Scientist: The target is an archaeal 5-formyltetrahydrofolate cyclo-ligase: MAIPNPQEQKEKIREETLEKRDSLKKEQVREYSEQIKKRLFVVDAFSKSRIVLFYASFGNEVRTHEMIAESLLSKKILLPKMVQQEIVPSLILTMENLILNDRGILEPIEALPVRLSNIDAVIVPGITFDTQGHRLGFGKGYYDKFLKKVPRAVKIGLAFDFQVVDGIPPEPHDVGMDAVVTESRVINKKKK

The starting design is a 64-residue minibinder: MEALRRLFPEADDQTIGYLYMIARQYGFLDENGELDEAKLRRDYEEFREIYRKLFGKDPPPMRR

Predicted starting complex, target first:
């Protein structure tokens, strides 16, 4: 009886999911991201959060630019600034506090850090999620390392529905999502 | 992006970055990743509306 290699399973899942995402047309990304925004905004844990860390979307990721701009009207918004290969959540007051970096991603011009314990929610990017809250990223572990520093913050993954799979091989030190929001549903981590 | 600098001569480098981000993410680049100037001119009001929604003000004027 052959036991699948967990690392090979993860790489295959990552490749298949990225291929599907890369095939999306920009209009599909726009429409699905709008539906995801509407669902996110009525998730209780998000709507009641006052201090939220978003990621700035790139390529065919779930688009966050409009979510960020709209959330600035009523919430304190942080975006990641990479400093020495670590995520530094940095406060912005307007979208004009951002600048396009060399990778084509908007990031804060200045590092305006906050106490990490004050962050109520983190909107987490990923390649793949499962229904138990596991997440598969790009393999560099920056979010995995950062999320351990904010254990009390609600972790909400954003994904197109095809990015949600039945199971991702877990790692002992992975930080799970509390919820995943897609264009068609909200998947809450179930307590049993 | 050289085409965006030519079309928006009053935009500073930071604003050119915003214009490029919108062009890339909202479908104003051609299949080669270059600015689709014909689409931008044709659909300029849509492009302008996206910029307003994100930044709360109009972009600098576009040159004809």
């Amino acid at each position: 009886m052959a036991i699948p290699n967990p690392q090979e399973q993860k790489e295959k899942i990552r490749e298949e999911t990225l291929e599907k995402r890369d095939s999306l047309k920009k209009e599909q990304v726009r429409e699905y991201s709008e539906q995801i925004k509407k669902r996110l905004f009525v998730v209780d844990a998000f709507s009641k959060s006052r201090i939220v860390l978003f990621y700035a979307s790139f390529g065919n990721e779930v688009r966050t630019h409009e979510m960020i701009a709209e959330s600035l009207l009523s919430k304190k918004i942080l975006l990641p600034k990479m400093v020495q290969q670590e995520i530094v959540p940095s406060l912005i007051l307007t979208m004009e506090n951002l600048i396009l970096n060399d990778r084509g991603i908007l990031e804060p011009i200045e590092a305006l850090p906050v106490r990490l314990s004050n962050i109520d929610a983190v909107i987490v990017p990923g390649i793949t999620f499962d229904t138990q809250g596991h997440r598969l990223g790009f393999g560099k572990g920056y979010y995995d390392k950062f999320l351990k520093k904010v254990p009390r913050a609600v972790k909400i993954g954003l994904a197109f529905d095809f990015q949600v799979v039945d199971g991702i091989p877990p790692e002992p030190h992975d930080v799970g999502m509390d919820a995943v929001v897609t264009e068609s549903r909200v998947i809450n981590k179930k307590k049993k | 992006m050289e085409a965006l600098r030519r079309l928006f001569p009053e935009a500073d480098d930071q604003t050119i970055g915003y214009l490029y981000m919108i062009a890339r993410q909202y479908g104003f680049l051609d299949e080669n990743g270059e600015l689709d100037e014909a689409k931008l001119r044709r659909d300029y009001e849509e492009f302008r509306e996206i910029y307003r929604k994100l930044f709360g003000k109009d972009p600098p004027p576009m040159r004809r």

How does it sit?

Colleague: Every structure and outcome here is computed, not measured. On the binder's second helix, Q14 and Y18 hydrogen-bond to target backbone, Y18, Y20 and M21 cover a patch of leucines, and Q25 and Y26 meet the target's loop around R63. The third helix lies against target H65, E66 and M95, with salt bridges from binder E46 and K57.

Scientist: Assume we introduce Q14V, where the glutamine hydrogen-bonds to the backbone of target E96. Is binding predicted to drop?

Colleague: Yes, sharply, so the start remains the baseline. No reliable bound arrangement emerges, probably because valine is short and its side chain cannot donate that bond.

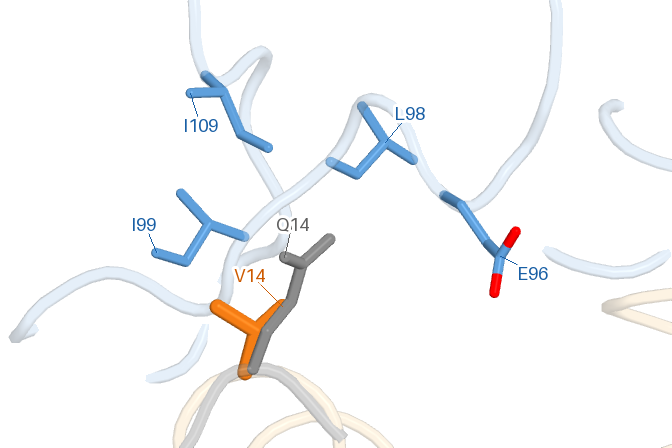
Q14V overlaid on the baseline pose near target E96 and L98, with the old side chain gray, the new one orange and target residues blue. In every panel, a dashed line is a polar contact in that particular model; only those that persist from model to model count as bonds in the text.

Scientist: Binder L54 rests against target H65 and E66. Does L54I send binding up, down or flat?

Colleague: Up, by prediction, and it becomes the baseline. Isoleucine keeps both contacts and adds target M95, which suggests its branching fits this surface better.

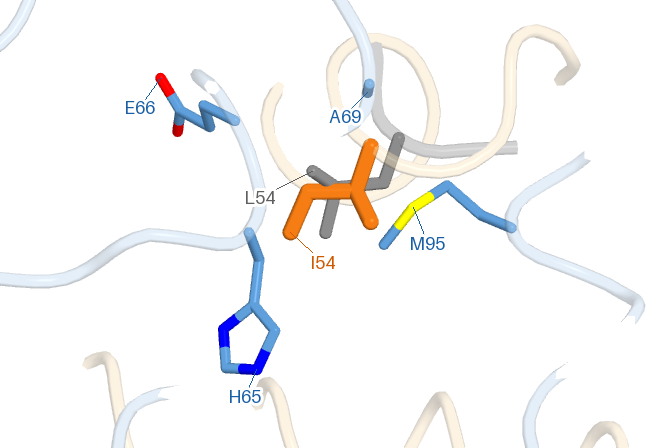
L54I beside target H65, E66 and M95.

Scientist: Binder Y18 bonds to the backbone of target E96 and L98, and lies against both and L106. What is the predicted effect of Y18W?

Colleague: Negative, strongly, with no dependable pose. The larger ring may not fit, and it lacks tyrosine's hydroxyl.

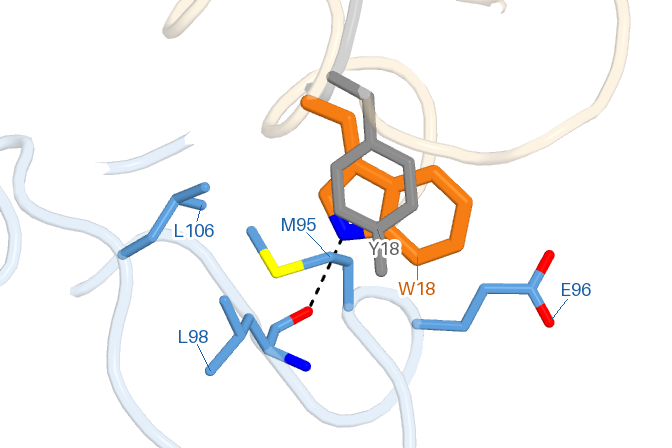
Y18W among target E96, L98 and L106.

Scientist: In the baseline, Q14 bonds to the backbone of both target E96 and L98. With Q14K, is binding predicted to drop?

Colleague: No, it's predicted to rise, and the change is kept. Lysine retains only the E96 bond, and binder I54 loses target E66, so the contacts don't explain the gain. Unlike valine, lysine is a long donor, and its charge may suit the acidic E96.

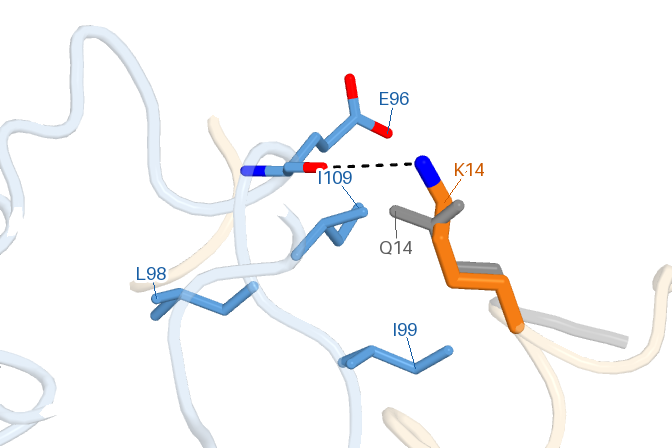
Q14K near target E96 and L98.

Scientist: Binder G17, in the second helix, just grazes target L100. Up, down or flat for G17Q?

Colleague: Predicted binding goes down. Glutamine settles against L100, but binder Y18 loses its packing with target L98. Binder Y26 and I50 also meet target R30, and binder K53 nears that like charge. The added bulk may shift the helix.

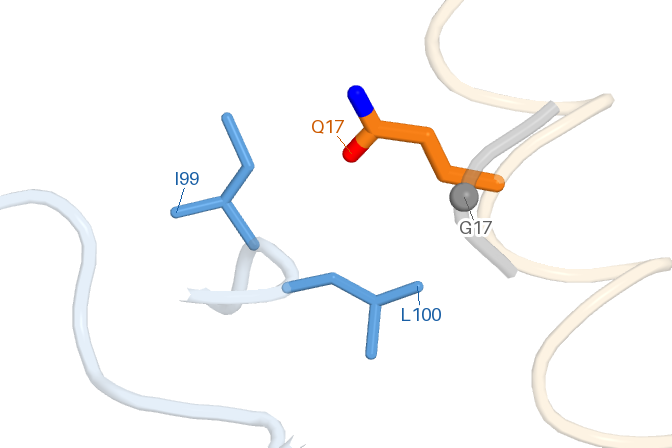
G17Q beside target I99 and L100.

Scientist: Binder M21 touches target H65 and L106. What is the effect of M21A?

Colleague: Negative, in the prediction. Alanine keeps only L106, and despite new contacts from binder Q25 and K53, the salt bridge to target R30 disappears. Methionine probably fills space that alanine cannot.

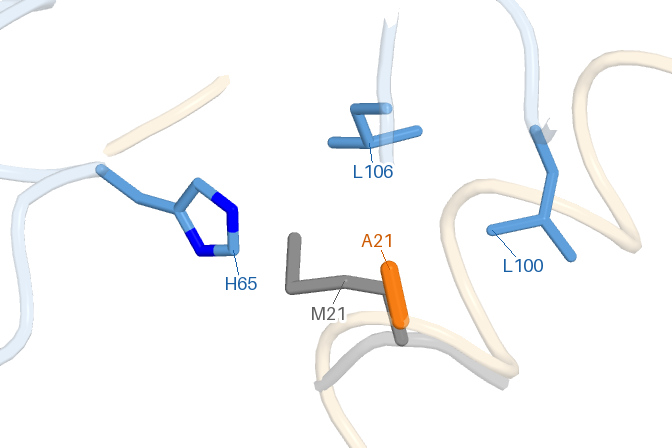
M21A among target H65, L100 and L106.

Scientist: Binder Y20 leans on target L100. Suppose we make Y20W: is binding predicted to fall?

Colleague: No, it's predicted to stay about level, so Y20 stays. Tryptophan covers the same leucine, and either ring seems sufficient.

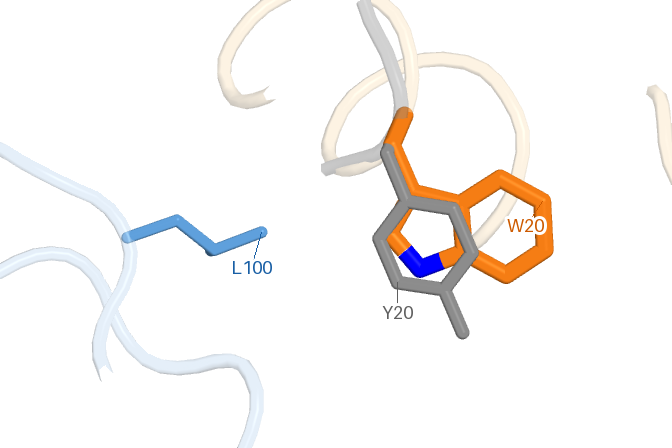
Y20W beside target L100.

Scientist: Binder Q25 contacts target F58, and its backbone bonds to target R63. Is Q25S up, down or flat?

Colleague: Roughly flat, as modelled, and the baseline holds. Serine loses F58 but keeps the backbone bond, while binder Y26 and I50 gain contact with target R30, perhaps compensating.

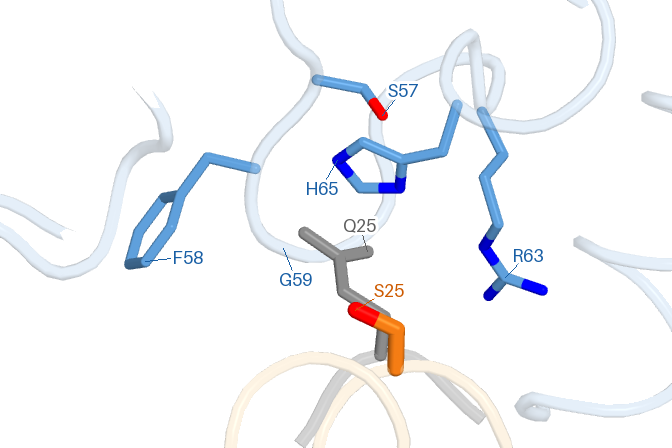
Q25S near target S57, F58 and R63.

Scientist: This round tries Y18F, at the tyrosine bonded to target E96 and L98. Its effect?

Colleague: Negative for predicted binding. The ring still meets target E96, L98 and L106, but both hydrogen bonds vanish. Binder R24 and I54 gain contacts without making up the loss, which points to the hydroxyl's value.

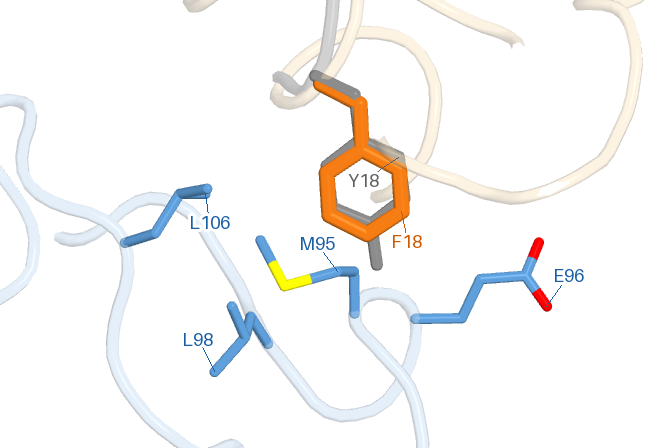
Y18F among target E96, L98 and L106.

Scientist: Binder E46 forms a salt bridge with target R30. Given E46Q, is binding expected to drop?

Colleague: Yes, a large drop is predicted, and the binder's placement becomes uncertain. Glutamine is similar in size but neutral, so the charge is probably what matters.

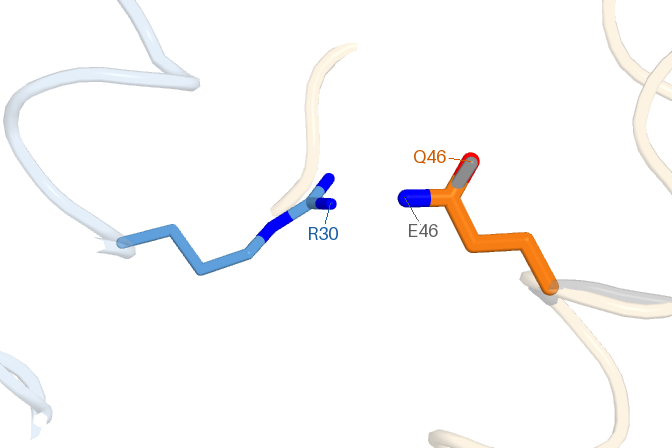
E46Q overlaid on the baseline pose beside target R30.

Scientist: Back to binder Q25, against target F58 and bonded to R63. Up, down or flat for Q25F?

Colleague: Far down, by prediction, with no convincing complex. Since serine is tolerated, a bulky ring probably crowds the target's loop.

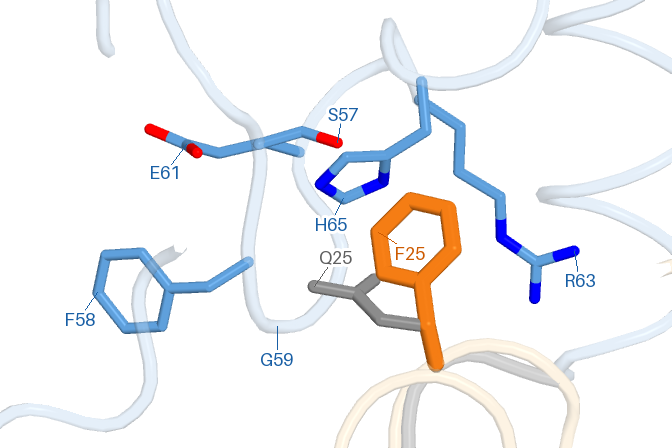
Q25F overlaid on the baseline pose near target F58, G59 and R63.

Scientist: Binder Y26 lies against target R63 and hydrogen-bonds to target E66. A verdict on the predicted effect of Y26H?

Colleague: Negative, and heavily so. No trustworthy pose remains. Histidine may be too short to reach E66 while covering R63.

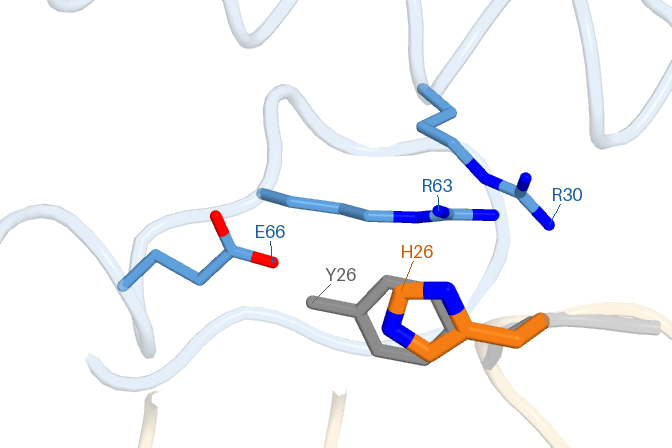
Y26H overlaid on the baseline pose near target R30, R63 and E66.

Scientist: K57, in a binder loop, pairs with the charge of target E96. Would K57Y lower predicted binding?

Colleague: Yes, greatly, leaving the docking unresolved. The likely cause is that tyrosine cannot form the salt bridge.

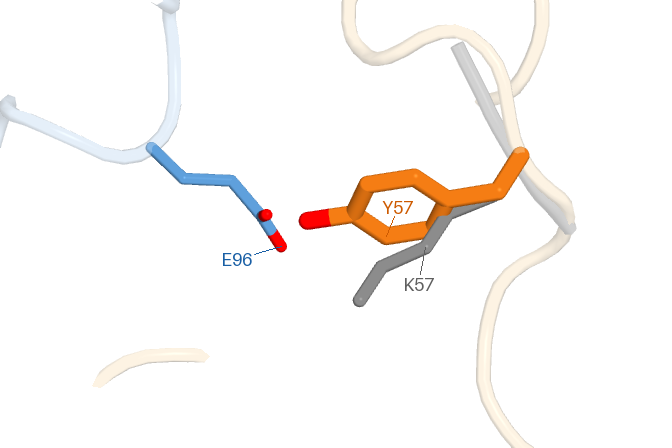
K57Y overlaid on the baseline pose beside target E96.

Scientist: In the baseline, binder R24 only brushes target K26. Does R24Q move binding up, down or neither?

Colleague: Up, as computed, making a new baseline. Glutamine only skims target K26, G59 and G104. Binder Y26 and I50 gain target R30, with K53 near its like charge, but G17Q shows the same shifts and fares worse. Removing a positive charge near K26 may be the benefit.

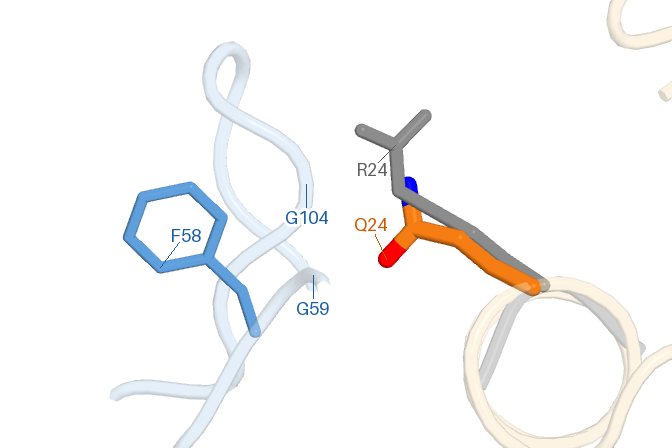
R24Q near target F58, G59 and G104.

Scientist: Binder Q25 now bonds to the side chain and backbone of target S57, besides meeting F58 and R63. What does Q25T do?

Colleague: The predicted effect is negative. Threonine keeps the backbone bond and rests against R63, but loses S57 and F58. Serine's tolerance predates those S57 bonds, and threonine's branching may also suit the helix poorly.

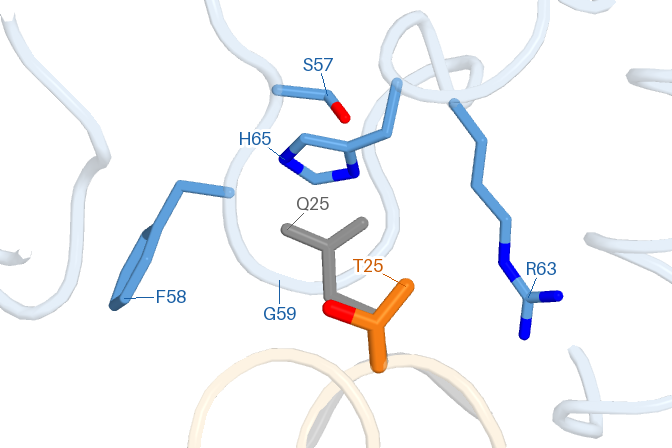
Q25T near target S57, F58 and R63.

Scientist: Binder I54 currently touches target H65, E66 and M95. Assuming I54V, is binding predicted to drop?

Colleague: Yes, it is. Valine holds only H65, and binder Q25 trades its bond to target S57's backbone for one to G59's. One carbon fewer seems to leave too little reach.

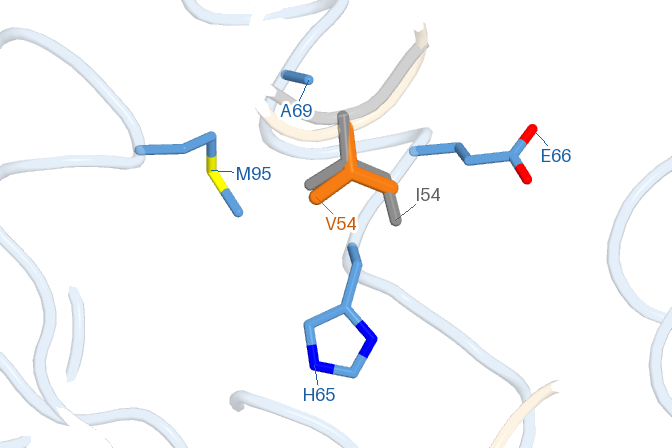
I54V beside target H65, E66 and M95.

Scientist: Binder G17 still makes scant contact with target L100. Up, down or flat for G17Y?

Colleague: Steeply down, in the prediction. Tyrosine presses on L100, while binder Y18 loses its packing with target L98 and binder Q25 loses a bond to target S57. As with glutamine, bulk here appears to displace better contacts.

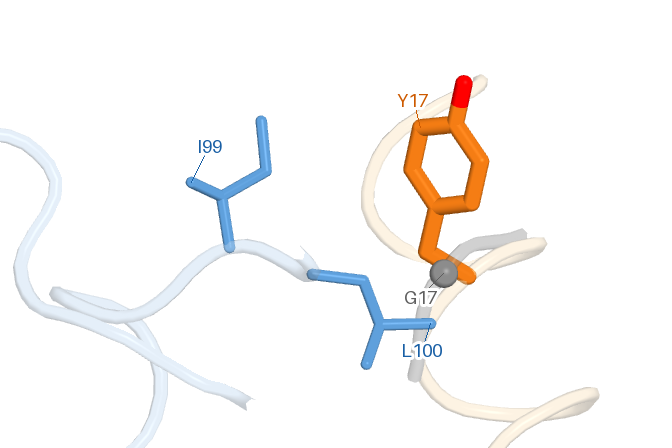
G17Y beside target I99 and L100.

Scientist: Which design comes out best?

Colleague: Q14K/R24Q/L54I, predicted to bind far better than the start, with a confidently modelled interface: MEALRRLFPEADDKTIGYLYMIAQQYGFLDENGELDEAKLRRDYEEFREIYRKIFGKDPPPMRR

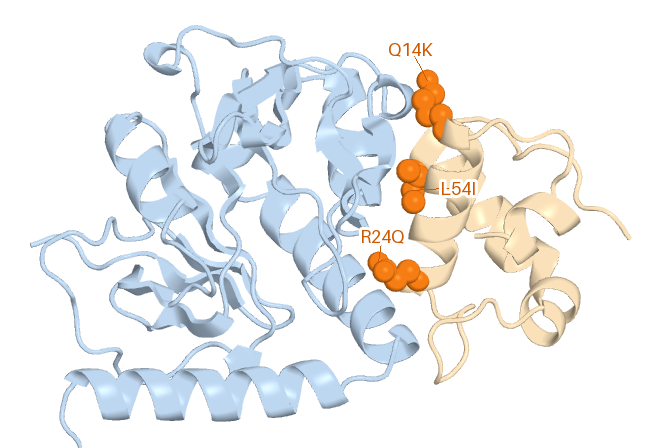
The final complex, with the target pale blue, the binder pale orange and the Q14K/R24Q/L54I side chains as orange spheres.

Scientist: So what does this target want from a binder?

Colleague: The predictions favor a long donor at binder position 14, preferably lysine, and tyrosine at 18, both bonding to target backbone around E96. They favor an aromatic ring at 20 and methionine at 21 over the leucines, tyrosine at 26 reaching target E66, and isoleucine at 54 reaching target M95. Binder E46 and K57 should keep their charges opposite target R30 and E96. Glutamine is preferred over arginine at 24 and suits 25, where serine is tolerated in an earlier baseline.

They disfavor bulk at 17, valine at 14, threonine or phenylalanine at 25, shorter side chains at 21 or 54, and losing either salt bridge or the tyrosines at 18 and 26.